# Substitutions in a minibinder against a GreA/GreB family elongation factor

The target was a GreA/GreB family elongation factor from a Bacillota bacterium.

Target sequence: MTSEVRQSDTIFTSLGRQLAEIEAGKRKLLEQYFPEPSQERDAFEALLDKYIRQLAGLLQGSKEQKHAVNSEVPFVTIGSAVEVVETEANEIYRYRIVNPENVNPGAGDISYLSPVGKSLLLKKVGDEVVVKAPGGVFRYRIKAIEWADAV

Starting binder sequence: MKLNLKNLSKEEKEKIKEIIKAWLFGGYPAAKKVVDEIKKEREKYSPYSLYFFKELLKVLKEIQ

All structures and binding outcomes here were computed predictions, and none was checked by experiment.

## I20Q

Binder residue I20, in helix 1, rested against target P134. With glutamine in its place, the mutant ranked worse and could not be placed reliably on the target. A polar amide was probably a poorer partner for the nonpolar proline ring.

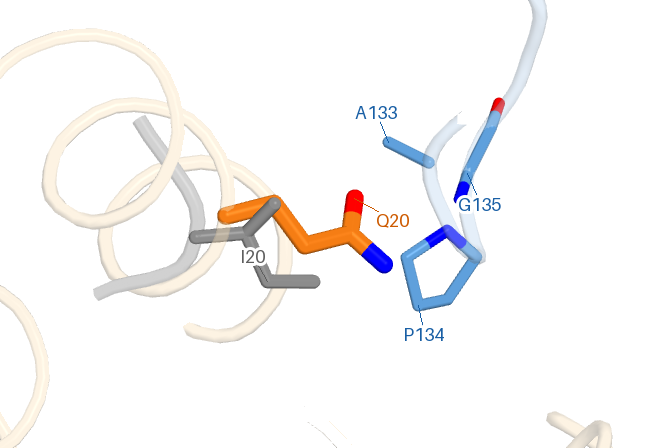
I20Q near target A133, P134 and G135, with the old side chain gray, the new one orange and target residues blue. In every panel, a dashed line is a polar contact in that particular model; some don't hold up in repeat predictions, and the text doesn't count them.

## G27D

G27, in the loop after the binder's first helix, only grazed target S114. Aspartate here was predicted to be very damaging, and no dependable binding mode emerged. The loop may have needed glycine's small size or its freedom to adopt unusual backbone angles.

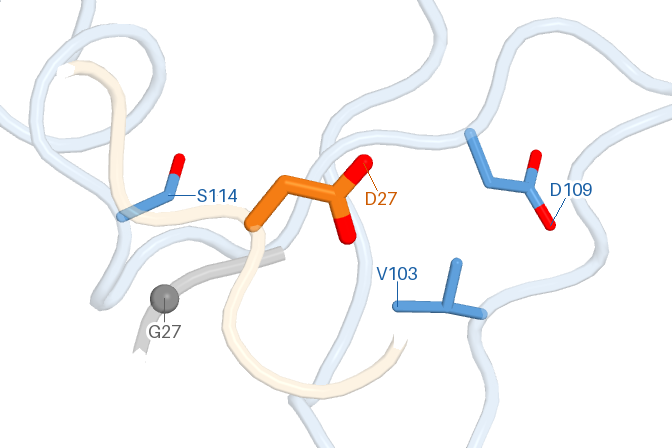
G27D laid onto the parent's pose, beside target V103, D109 and S114.

## F25L, G27A, L60Q and I63A

In binder helix 1, F25 lay against target Y95, I110 and V116, with backbone hydrogen bonds to S111 and S114. G27 brushed target S114, while in helix 3, L60 met target P134 and I63 lightly touched target E40.

Replacing all four greatly reduced predicted binding and left the complex uncertain. Lost nonpolar surface or a disturbed loop could have been responsible, but the effects could not be separated.

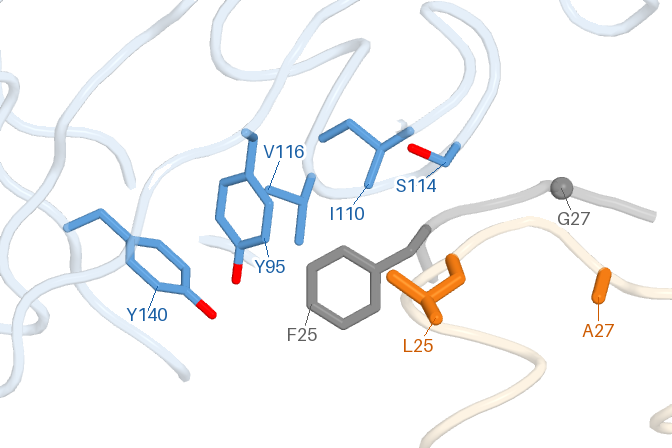
F25L and G27A with target Y95, I110, S114, V116 and Y140.

## L24I

The binder's L24, in helix 1, nestled among target V116, A133 and F138 and made backbone hydrogen bonds to S114 and V116. The isoleucine mutant ranked far worse, with no trustworthy placement. Isoleucine is as large as leucine and similarly hydrophobic but branches closer to the backbone, so this site probably selected for shape.

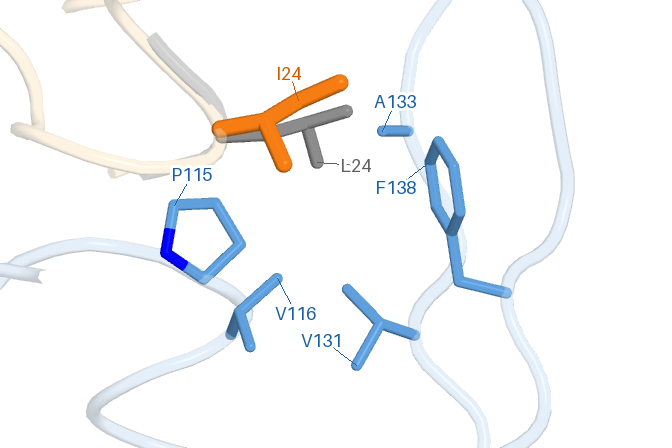
L24I among target P115, V116, V131, A133 and F138.

## M1F

M1, at the binder's N-terminus, had no lasting contact with the target. Predicted binding was essentially unchanged with phenylalanine, and the substitution was not kept. The ring found no partner either, which likely explained its lack of effect.

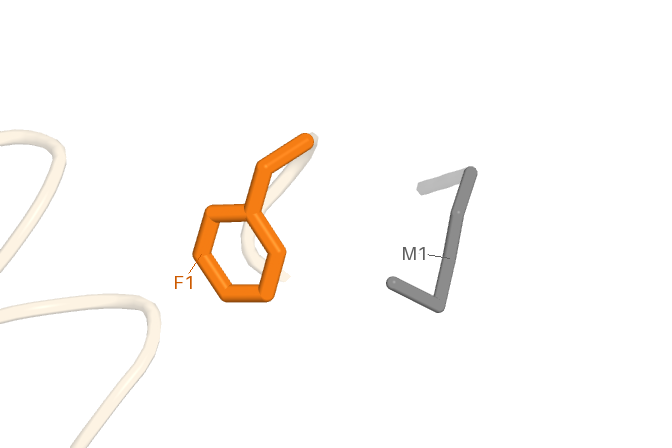
M1F with the old binder laid onto the new pose and no target residue close enough to draw.

## W23L and L24I

In binder helix 1, W23 covered target P115 and A133, next to L24 and its contacts with target V116, A133 and F138. The double mutant was expected to be a much weaker binder, and its position on the target was unresolved. Because L24I alone had been very damaging in the predictions, this said little about W23L.

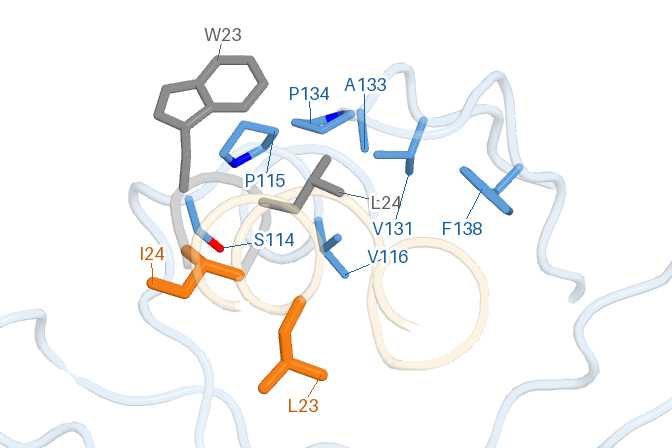
W23L and L24I near target P115, V116, A133 and F138.

## P29H

P29, in binder helix 2, made no consistent target contact. Changing it to histidine improved predicted binding, and this mutant became the parent sequence. H29 settled against target Y33. Its flat imidazole ring probably suited the aromatic tyrosine and extended the interface to a spot that proline had not reached.

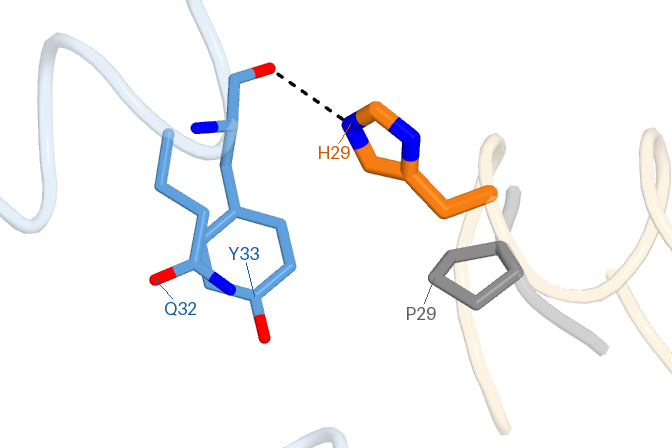
P29H beside target Q32 and Y33.

## S49A and I63M

Both substitutions lay in binder helix 3. S49 had no stable target contact, whereas I63, in this parent, leaned on target P134. The pair was predicted to be advantageous and joined H29 in the parent sequence.

M63 reached target A133 as well as P134, while A49 stayed out of contact. The longer, flexible methionine may have fitted this nonpolar patch better, and alanine may have steadied the helix, but neither was tested alone.

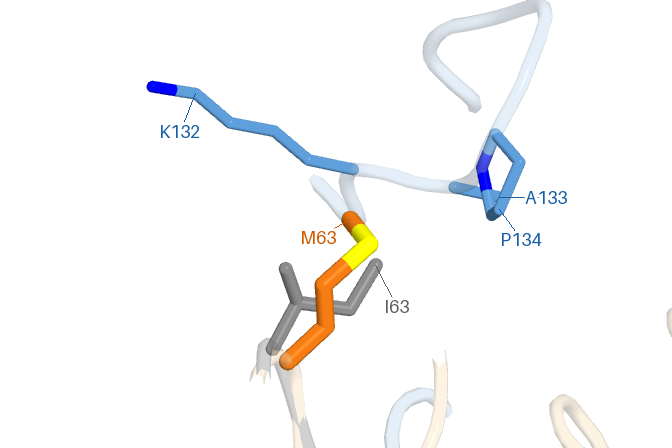
I63M with target K132, A133 and P134.

## L24A, F25H, V59T and L60N

Binder L24 and F25 supplied backbone hydrogen bonds and together engaged target Y95, I110, V116 and F138. In helix 3, V59 skimmed target P134 and L60 sat against it. This mutant ranked far below the parent sequence and gave no convincing complex. Each substitution shrank a side chain or made it more polar, so a combined loss of hydrophobic contact was a plausible cause.

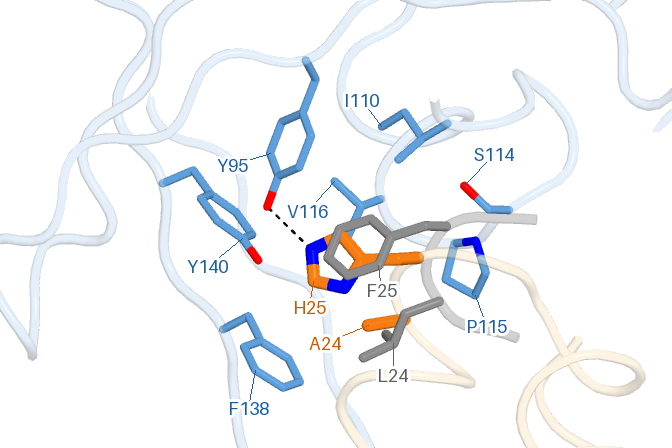
L24A and F25H near target Y95, I110, V116 and F138.

## W23V, L60Y, M63Q and Q64E

Binder W23, L60 and M63 between them covered target P115, A133 and P134. The binder's terminal Q64 touched target F34 and E40 and formed a backbone hydrogen bond with K118.

Predicted binding fell sharply, and no reliable arrangement was found. The new side chains may have fitted the prolines poorly, and E64 may have repelled target E40, although no single cause was isolated.

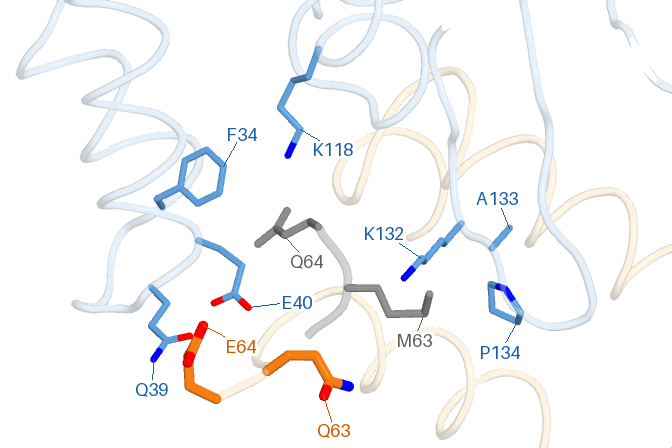
M63Q and Q64E laid onto the parent's pose, near target F34, E40, K118, A133 and P134.

## A30E, K32E, V59T and E62K

A30 and K32, in binder helix 2, lacked persistent target contacts. In helix 3, V59 and E62 made glancing contact with target P134 and E40, respectively. The mutant ranked better, and all four substitutions entered the parent sequence.

E30 now brushed target P100, E32 remained free, and T59 and K62 kept the light contacts of their predecessors. Nearby, M63 also reached target K132, while Q64 no longer showed its hydrogen bond to target K118. K62 might have eased repulsion near target E40, but the contacts did not clearly explain the gain.

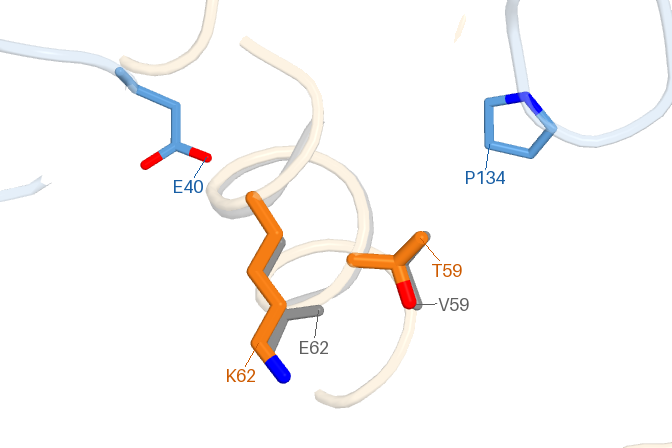
V59T and E62K beside target P134 and E40.

## G27L

The binder's loop glycine now lay at the edge of target S114 and P115. With leucine there, the mutant was expected to be a far weaker binder and had no well-defined placement. Since charged and nonpolar replacements had both fared badly, crowding or backbone strain seemed a likelier explanation than charge.

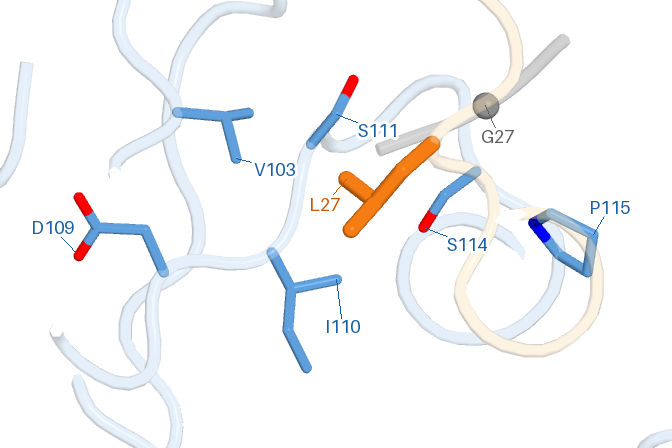
G27L laid onto the parent's pose, near target V103, D109, S114 and P115.

## G26R and K61M

G26, at the end of binder helix 1, lightly touched target S111 and S114, and K61, in helix 3, grazed target E40. The substitutions were predicted to be tolerated, ranking about level with the parent sequence, and were not carried forward.

R26 lay against target V103, and M61 stayed marginal. Binder W23 gained contact with target P134 as binder L56 lost it, so gains and losses may have cancelled.

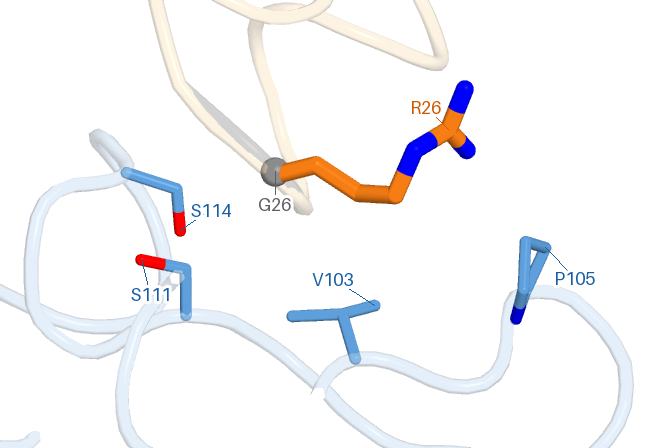
G26R with target V103, P105, S111 and S114.

## F25E, G26E, G27Q and L60I

Binder F25 occupied the target's Y95, I110 and V116 patch, G26 and G27 bordered target S114, and L60 met target P134. The combination was predicted to be severely damaging, leaving no credible binding mode. Burying glutamate in a hydrophobic site would be costly, though losing G27 might have been enough by itself.

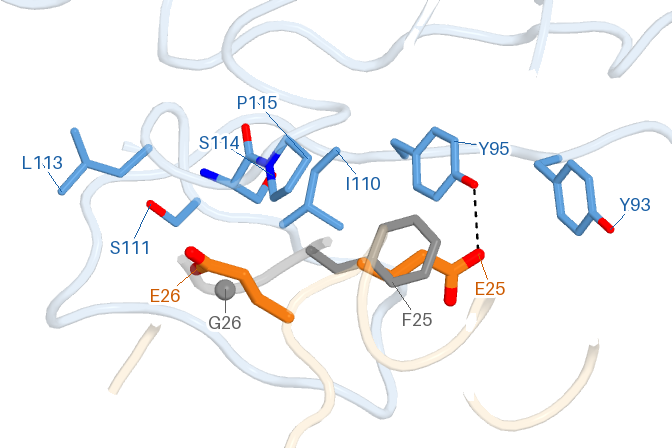
F25E and G26E near target Y95, I110, S111 and S114.

## E11L

E11, in binder helix 1, did not regularly contact the target. The leucine mutant ranked about the same, so the parent sequence was retained. L11 made no lasting contact either, suggesting that extra hydrophobicity offered little away from the interface.

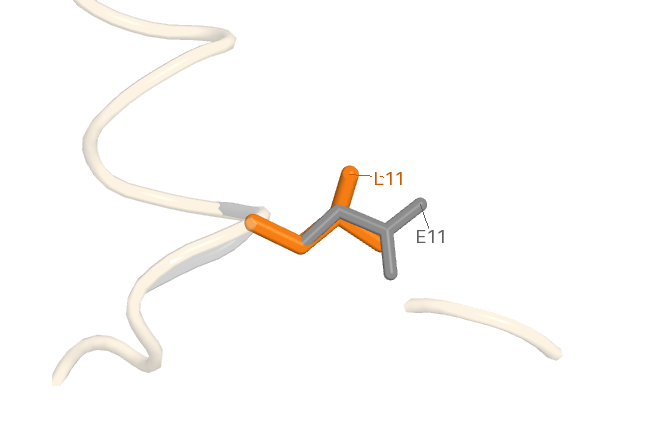
E11L, with no target residue close enough to draw.

## W23Y and K62E

Binder W23 spanned target P115 and A133, while K62 was in slight contact with target E40. Predicted binding was reduced for this pair.

Y23 kept target P115 but lost A133, which binder L24 picked up, and E62 still skimmed target E40. The smaller ring may have covered the site less fully, or the restored negative charge may have been unfavorable. Both could have contributed.

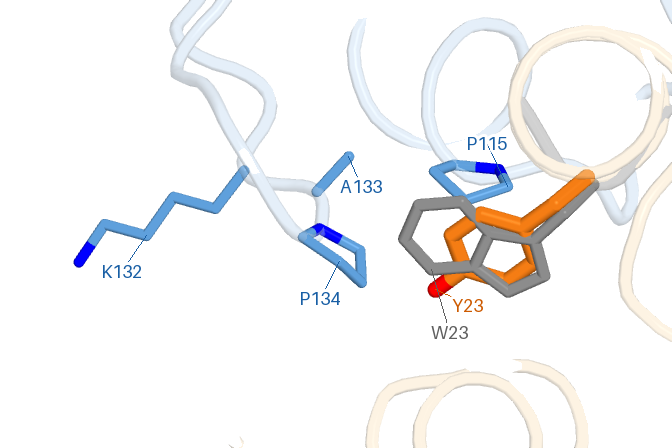
W23Y beside target P115, K132, A133 and P134.

## F25A, L56M, M63Q and Q64H

Binder F25 engaged target Y95, I110 and V116. In helix 3, L56 rested on target P134 and M63 ran along target K132, A133 and P134, while the terminal Q64 met target F34 and E40.

The mutant ranked far worse, and its binding geometry could not be established. Removing the phenyl ring probably left a hydrophobic patch uncovered, but the other substitutions could have shared the blame.

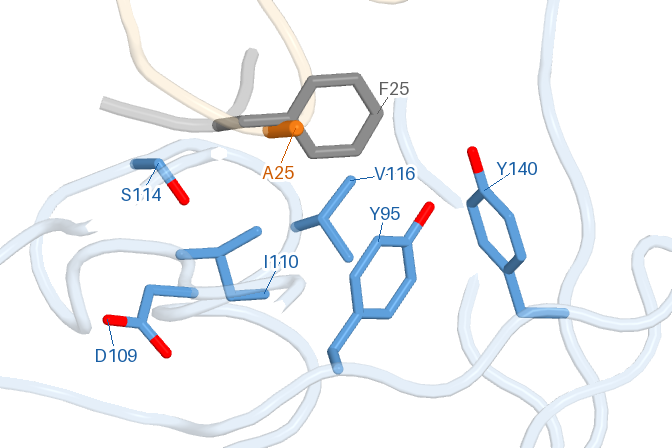
F25A near target Y95, I110, S114 and V116.

## The final design and what the target favored

The best design carried P29H, A30E, K32E, S49A, V59T, E62K and I63M. It ranked far better than the starting binder, and its interface was predicted with confidence.

Final binder sequence: MKLNLKNLSKEEKEKIKEIIKAWLFGGYHEAEKVVDEIKKEREKYSPYALYFFKELLKTLKKMQ

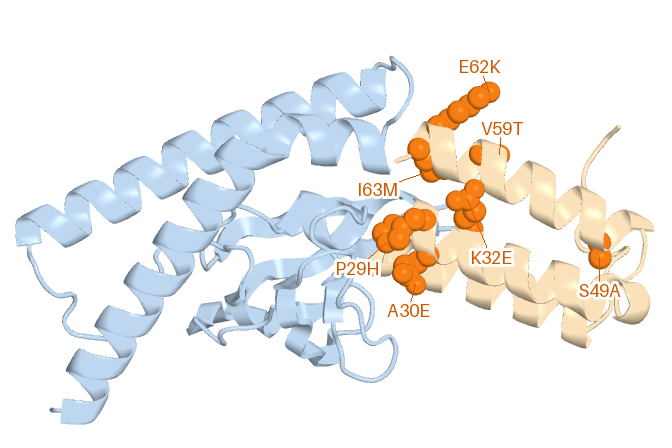
The final complex, with the target pale blue, the binder pale orange and side chains that differ from the start as orange spheres.

The predictions favored a hydrophobic anchor at the end of binder helix 1: tryptophan at 23 over target P115 and A133, leucine at 24 against target V116 and F138, and phenylalanine at 25 against target Y95, I110 and V116. Backbone hydrogen bonds tied this segment to target S111, S114 and V116. Single substitutions supported keeping binder I20, L24 and G27, whereas the evidence for W23 and F25 came from contacts and combined changes.

Around this anchor, the predictions favored histidine at binder position 29 beside target Y33, and nonpolar L56, L60 and M63 around target P134. Neutral Q64 and positive K62 plausibly suited the neighborhood of target E40, although neither was tested alone.

The changes to avoid were a bulkier residue at binder position 27, branching near the backbone at 24, and smaller or more polar side chains at the main hydrophobic contacts. Adding hydrophobic residues away from the interface brought no predicted benefit.